# Minibinder mutations against a DUF4070 domain-containing protein

The surface covered by this 81-residue minibinder centred on an exposed β-strand edge of a DUF4070 domain-containing protein from a Thermoplasmata archaeon. Helices and loops around that edge offered hydrophobic patches bordered by charged residues. All structures and outcomes came from a computer model's assessment of the interface, with nothing measured in a lab.

Target sequence: MDGANKKHNRVEEYESTIKKIKKHGMIINASFIFGFDEDTPDIFDATIKTIEKWDIDMAEFHILTPFPGTRLYDRLKKEGRILTEEWDKYTTATVVFQPKNMSPQELFEGTRKVAKSFYTIPKIIKRTIKAFKVTKDLSIALFVLLRNLRYRERYKRQFNF

Starting binder: DDDVDMILVVRQDKFLGKRLVADIFPAGSVDDDDLEEVIAELQKRASDDDDATKVFLVIISKKDSDDELDRLLDEVKRRFR

Folding the sequences together gives this model.
């Protein structure tokens, strides 16, 4: 509950910071990690709405992965929340732990939903056109296009959509 | 108190020439213990996935003013020139 309120209160602040970074001429890749204890199932629709406001060029969507040897892994193991020790699944692409405020299936399907929503062909085209309009630089627009298409293919395979 | 607002990993991308890519992570709702692990993971991914280019981790504070952020971003850009 508190985490959702904090994110809502900060949406405009992140948007301003992102605009500042863009004004300095940087290409922005936004990384999201889902599955923290404060995350509830409503985080996914909230993220979709939030990133529509952000002037970002691409995004990465990760499932929280408690790698062995980290404090997070030790804590989750102590809490009985590690679901598998098949280490080849520790890739940020699968759910290997029991989330606190959602099911493993909700975490996976929610992350899939956000990635699918972000990487539709129309949205890729819109981001590419905006990159050209903002920079007047065709090479930047082509970079944004090609990276978005590469990420789309990665997430289609990762999440089977 | 933890006042981290955003984690920024700045790097050059060899396919984009000398232009900078900013990998950002909105961090304002993440617990301190989880945040340390997120920072370590972001640094590792930036180092492992890039061709030996410089990588800078930048912490943007909740208390940073617009002027402080501009100064920070200008300093980061100078480190790549």
């Amino acid at each position: 509950m508190d985490g959702a309120n904090k994110k809502h209160n900060r949406v405009e602040e992140y948007e301003s910071t992102i605009k500042k970074i863009k004004k300095h001429g940087m290409i922005i890749n936004a990384s999201f990690i889902f599955g923290f204890d404060e995350d509830t199932p409503d985080i996914f629709d909230a993220t979709i709405k939030t990133i529509e406001k952000w002037d970002i060029d691409m995004a990465e969507f990760h499932i929280l992965t408690p790698f062995p040897g980290t404090r997070l892994y030790d804590r989750l193991k102590k809490e009985g929340r590690i679901l598998t020790e098949e280490w080849d699944k520790y890739t940020t692409a699968t759910v290997v732990f029991q989330p606190k405020n959602m099911s493993p299936q909700e975490l996976f399907e929610g992350t899939r939903k956000v990635a699918k929503s972000f990487y539709t062909i129309p949205k890729i085209i819109k981001r590419t056109i905006k990159a050209f309009k903002v920079t007047k630089d065709l090479s930047i627009a082509l970079f944004v296009l090609l990276r978005n298409l590469r990420y789309r293919e990665r997430y289609k395979r990762q999440f089977n959509f | 108190d933890d006042d981290v607002d955003m984690i920024l990993v700045v790097r050059q991308d060899k396919f984009l020439g000398k232009r900078l890519v900013a990998d950002i992570f909105p961090a304002g709702s993440v617990d301190d213990d989880d945040l340390e692990e997120v920072i370590a993971e972001l640094q590792k991914r930036a180092s492992d996935d890039d061709d030996a280019t410089k990588v800078f981790l930048v912490i943007i504070s909740k208390k940073d003013s617009d002027d402080e952020l501009d100064r920070l971003l200008d300093e980061v850009k100078r480190r790549f020139r």

The binder's second strand paired with the backbone of target Ile27, Asn29 and Ser31. Its first helix lay against target Phe36 and the Thr70–Arg75 stretch, while its second faced target Thr17, Lys20, Ile21 and His24. Each trial mutated the best design so far, called the parent.

## The paired strand and flanking helices

In trial 1, D23R+S29G+D34L+D66L lowered predicted affinity. Binder Arg23 traded a hydrogen bond with target Asn29 for one with Ser31 and a salt bridge to Glu60. Binder Leu34 stayed against target Phe36 but could not keep the aspartate's salt bridge to Arg75. The losses may have outweighed the new contacts.

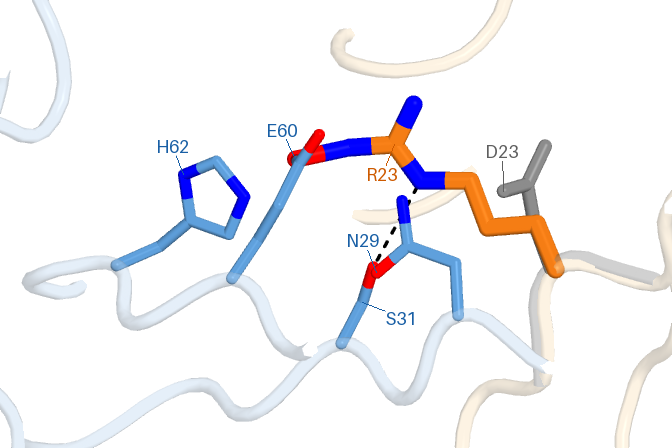
D23R near target Asn29, Ser31 and Glu60, with the old side chain gray, the new one orange and target residues blue. Here and below, any dashes link polar atoms that lie close in one sampled model; the text follows the consensus of the predictions, so the two can differ.

Trial 2 introduced L8R+L16V+K62V+L73I, and computed binding went down sharply. In the parent, binder Leu16 had touched target Ile140 and Phe143, and binder Leu73 had rested against target Lys20, Ile21 and His24. The mutant could not be placed reliably, leaving no new contacts to explain the drop.

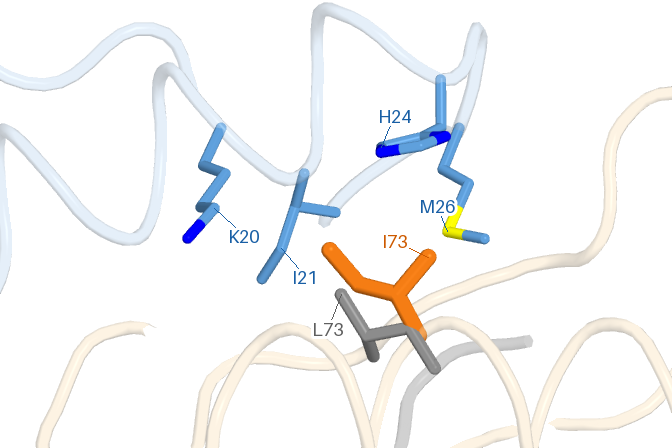
L73I beside target Lys20, Ile21, His24 and Met26.

V21I+D34E+E37Q+K54G gave a predicted gain in trial 3 and became the parent. Binder Gln37 kept the hydrogen bond to target Thr70 and added others to the backbone of Thr65 and Phe67; an amide can donate hydrogen bonds, unlike a carboxylate. Binder Glu34 reached target Leu72 and the Asp37 backbone, while binder residue 21 shifted from target Ile27 to Phe143. No single mutation could be credited.

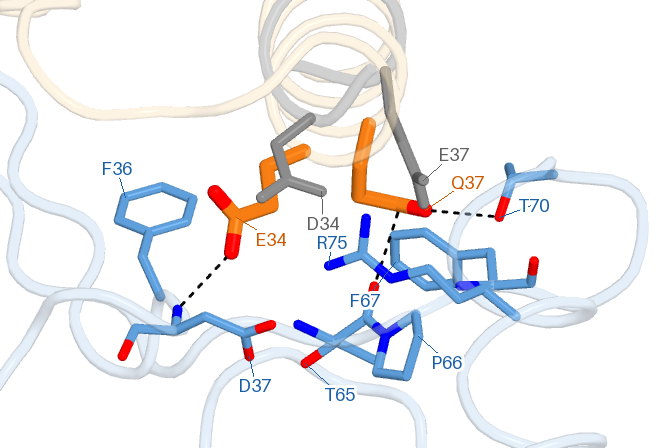
E37Q and D34E among target Phe36, Asp37, Thr65, Phe67 and Thr70.

Trial 4, D2W+I24W+E36G+D70E, was disfavored by the calculation. Binder Trp24 reached target Tyr14 and Trp54, but binder Gly36 gave up target Arg71, and binder Glu70 lacked the aspartate's bonds to target Lys20 and His24. The added hydrophobic contact perhaps could not offset these polar losses.

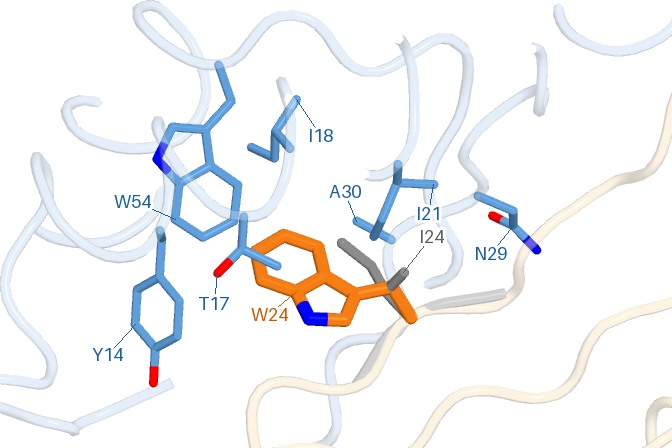
I24W among target Tyr14, Thr17, Ile18 and Trp54.

E36Q alone, in trial 5, left predicted affinity about the same, and the parent was retained. Binder Gln36 hydrogen-bonded to target Arg71 in place of the salt bridge, suggesting that the charge was dispensable.

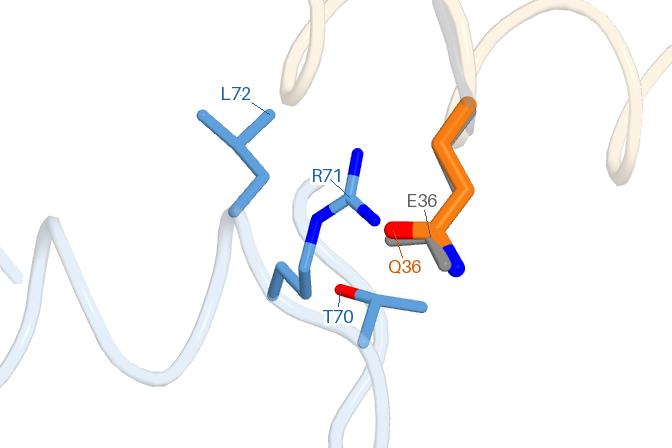
E36Q beside target Thr70, Arg71 and Leu72.

With D23E+D31N+E34Q+L73F, trial 6 produced a large predicted loss. Binder Glu23 lost the hydrogen bond to target Asn29, binder Asn31 the salt bridge to target Arg75, and binder Gln34 the contacts with target Asp37 and Leu72. Binder Phe73 kept the leucine's neighbours, though its bulk could also have mattered.

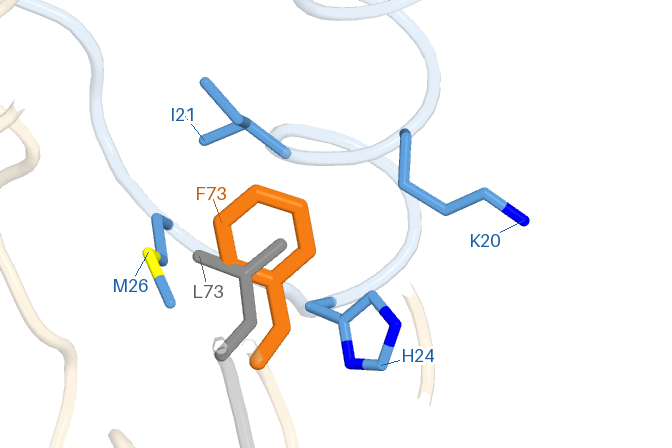
L73F beside target Lys20, Ile21 and His24.

## The target's first helix and the adjoining strand

Trial 7 combined E36N+I60D+L69R+K77R and was much less likely to bind, by the model. Binder Asn36 only grazed target Arg71, and binder Arg69 largely withdrew from target Thr17 and Lys20, possibly repelled by the lysine. Binder Arg77 remained against target His24 but no longer hydrogen-bonded to it.

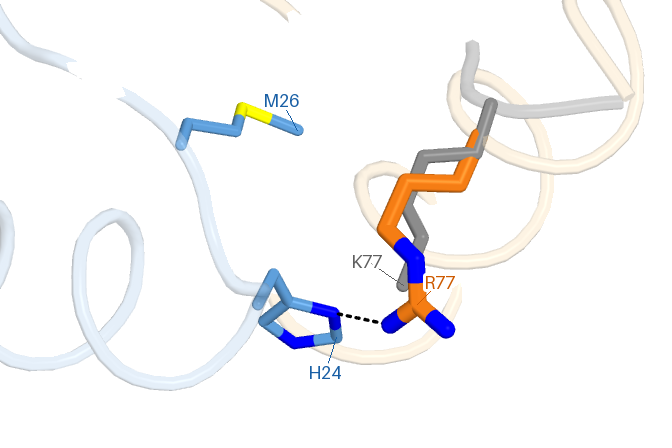
K77R beside target His24 and Met26.

M6P+F25L+D31S+I60M decreased predicted affinity in trial 8. Binder Pro6 lost target Thr17, and neighbouring binder Asp5 lost its backbone hydrogen bond to target Tyr14, perhaps because proline distorted the strand. Binder Ser31 dropped the salt bridge to target Arg75, and binder Leu25 left target Phe36.

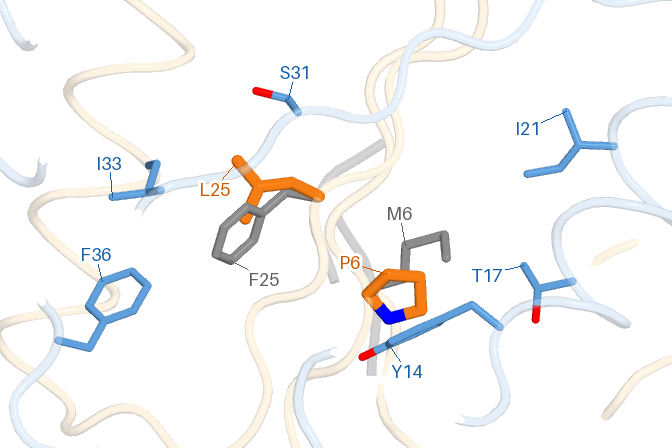
F25L and M6P with target Tyr14, Thr17, Ser31, Ile33 and Phe36.

In trial 9, L69V made little difference to computed binding and was not kept. The shorter binder side chain still met target Lys20 but not Thr17, so the latter contact appeared expendable.

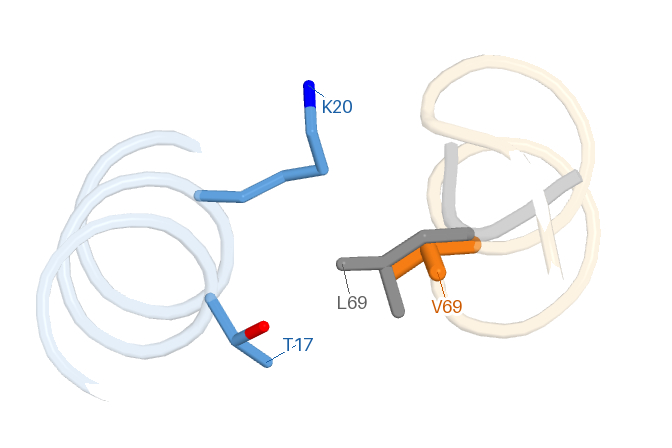
L69V beside target Thr17 and Lys20.

Trial 10 made D5R+R19Y+L20W+P26M, and predicted affinity decreased steeply. Binder Arg5 lost the aspartate's hydrogen bonding to target Tyr14. Binder Tyr19 kept target Ile140 but lost Ile27, Thr135 and the bond to the Gly25 backbone. Binder Trp20 and Met26 retained their partners, making the first two mutations plausible but unproven causes.

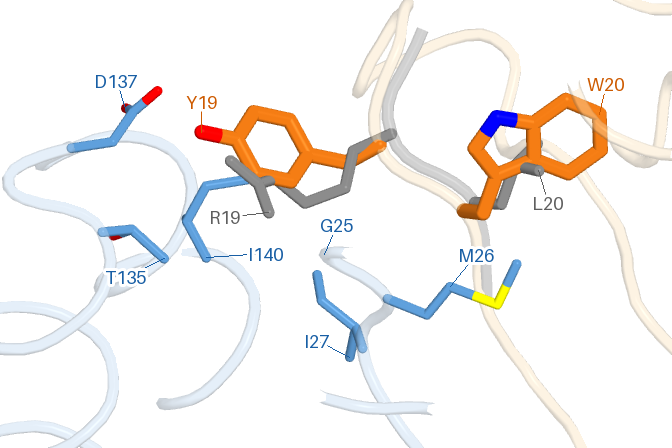
R19Y and L20W near target Gly25, Met26, Ile27 and Ile140.

## The middle of the paired strand

Trial 11 isolated F25L; computed binding held roughly steady, and the parent stayed. Binder Leu25 kept target Ile33 and exchanged Phe36 for Ser31. The loss in trial 8 therefore probably depended on the accompanying mutations.

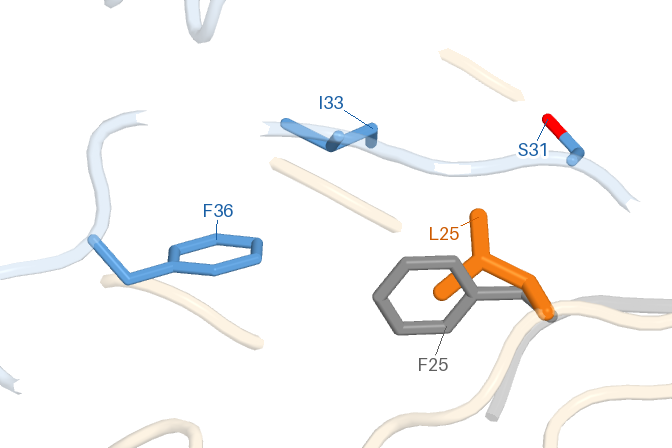
F25L beside target Ser31, Ile33 and Phe36.

In trial 12, D23T increased predicted affinity and was carried forward. Binder Thr23 preserved the hydrogen bond to target Asn29 and also nestled against that residue. Threonine's β-branched shape suits strands, which may have helped position its hydroxyl. Elsewhere, salt bridges appeared from binder Asp5 and Asp51 to target Arg10 and Arg150, respectively.

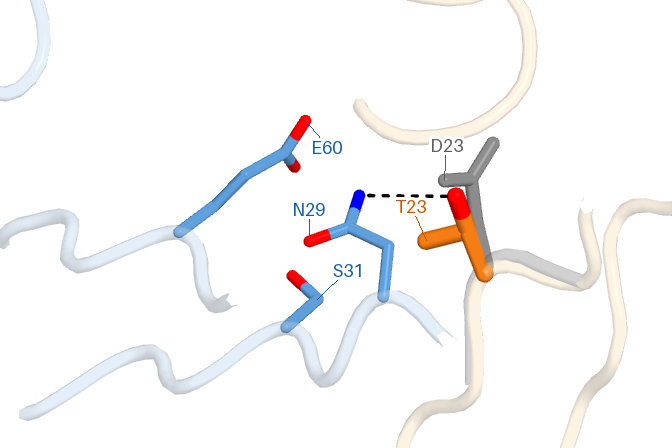
D23T near target Asn29, Ser31 and Glu60.

F25A, in trial 13, was about neutral in the calculation and was not adopted. Binder Ala25 lost target Ile33 and Phe36 and merely brushed Ser31. Despite sitting in the interface, the aromatic ring apparently contributed little.

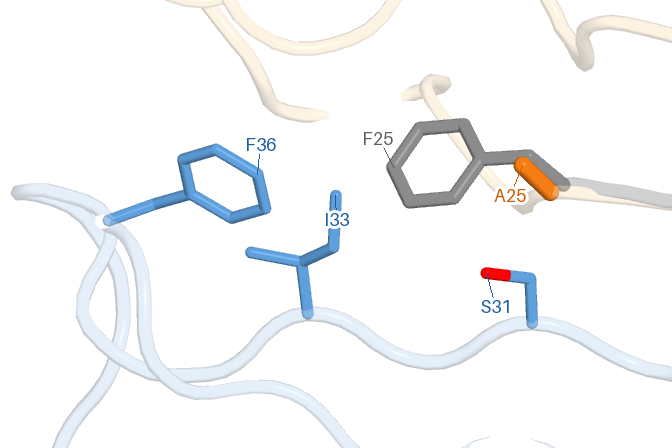
F25A beside target Ser31, Ile33 and Phe36.

## The binder's first helix and nearby strand positions

Trial 14, D33E+D49E+D51N+L69A, brought a large predicted loss. Binder Glu33 kept the salt bridge to target Arg75 but lost the one to Arg71. Binder Asn51 gave up those to target Arg147 and Arg150, although binder Glu49 picked up the former. Binder Ala69 lost target Thr17, as valine had without penalty, so disrupted charge pairing seemed the likelier explanation.

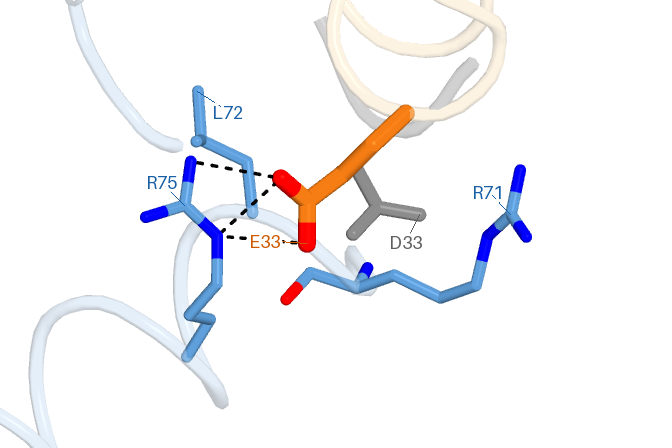
D33E beside target Arg71, Leu72 and Arg75.

I24V+S29G+Q37E+R45Q left predicted affinity essentially unchanged in trial 15, so the parent remained. Binder Val24 lost target Ile18 but maintained strand pairing, and binder Glu37 still bonded to target Thr70. Binder Gln45 held target His62 while releasing Ser31 and Glu60. Unless opposing effects cancelled, neither Gln37 nor Arg45 was essential to the binder.

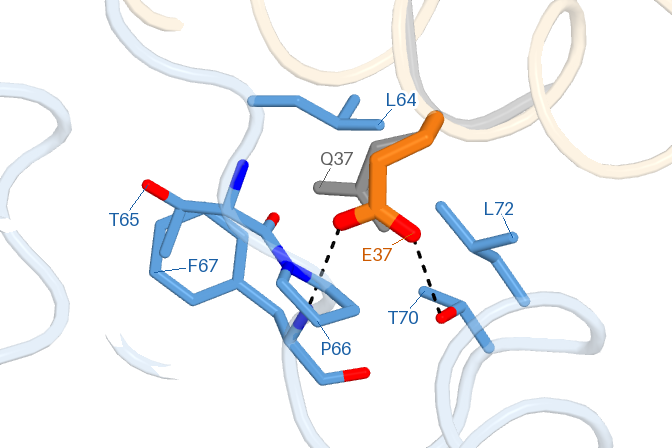
Q37E among target Thr65, Pro66, Phe67, Thr70 and Leu72.

Trial 16 introduced P26W+E36D+E41L+K62D, and computed binding went down. Binder Trp26 added contact with target Ile18, and binder Leu41 met target Ile33 and His62. However, binder Asp36 kept only its salt bridge to target Arg71, and binder Asp5 and Met6 lost contacts with target Tyr14. The tryptophan may have crowded that region.

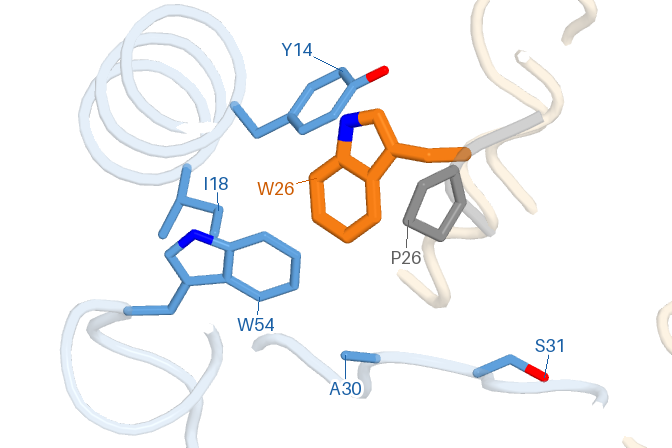
P26W among target Tyr14, Ile18 and Trp54.

In trial 17, I24V+E41I+L42H+R45L was favored by the calculation and kept. Where binder Glu41 had scarcely reached the target, isoleucine settled against target Ile33, Phe67 and Thr92. Binder His42 hydrogen-bonded to target Ser31, as binder Arg45 had before, while binder Leu45 stayed against target His62 without the salt bridge to Glu60. Binder Val24 retained the isoleucine's contacts. A better hydrophobic fit along the helix was a plausible reason, though no mutation was isolated.

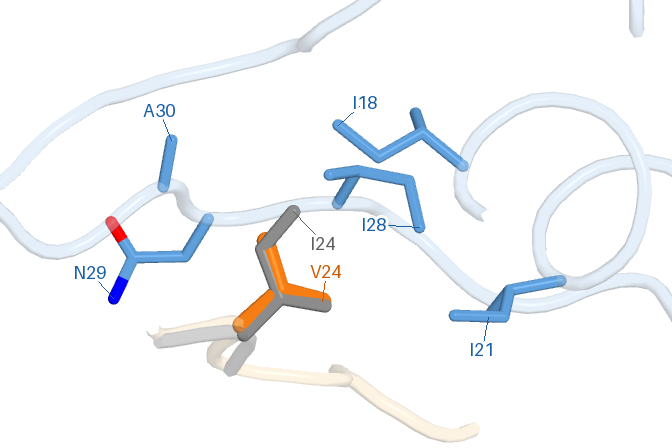
I24V among target Ile18, Ile28 and Ala30.

## The whole interface

Trial 17 gave the best design overall, carrying V21I+D23T+I24V+D34E+E37Q+E41I+L42H+R45L+K54G. Its interface was confidently modelled, and its predicted binding was far better than at the start.

Final binder: DDDVDMILVVRQDKFLGKRLIATVFPAGSVDDDELEQVIAIHQKLASDDDDATGVFLVIISKKDSDDELDRLLDEVKRRFR

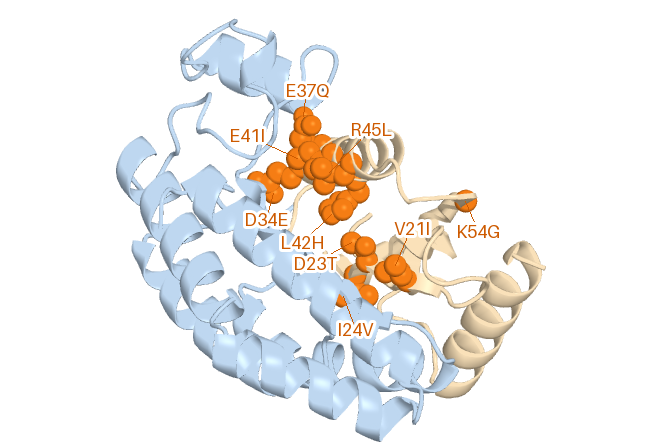
The final complex, with the target pale blue, the binder pale orange and side chains that differ from the start as orange spheres.

The predictions favored a binder whose residues 20, 22 and 24 paired with the target's strand edge. The clearest preference was threonine at binder position 23, facing target Asn29, while isoleucine or valine suited position 24. On the binder's first helix, the favored combination placed aliphatic residues at 41 and 45, histidine at 42 against target Ser31, and a long hydrogen-bonding side chain at 37 against the target's Thr65–Thr70 loop.

Around this core, the best design kept binder Asp31, Asp33 and Asp51 opposite target arginines, binder Asp5 by target Tyr14, and binder Arg19 by target Gly25. Binder Asp70, Leu73 and Lys77 covered the target's Lys20–His24 stretch. Smaller side chains were tolerated at binder positions 25 and 69, as was glutamine at 36.

The calculations disfavored combinations that stripped peripheral salt bridges and hydrogen bonds, or that gave the binder a long charged residue at 23, proline at 6, or tryptophan at 24 or 26. These cautions came from grouped mutations and were less certain than the preference for threonine at 23.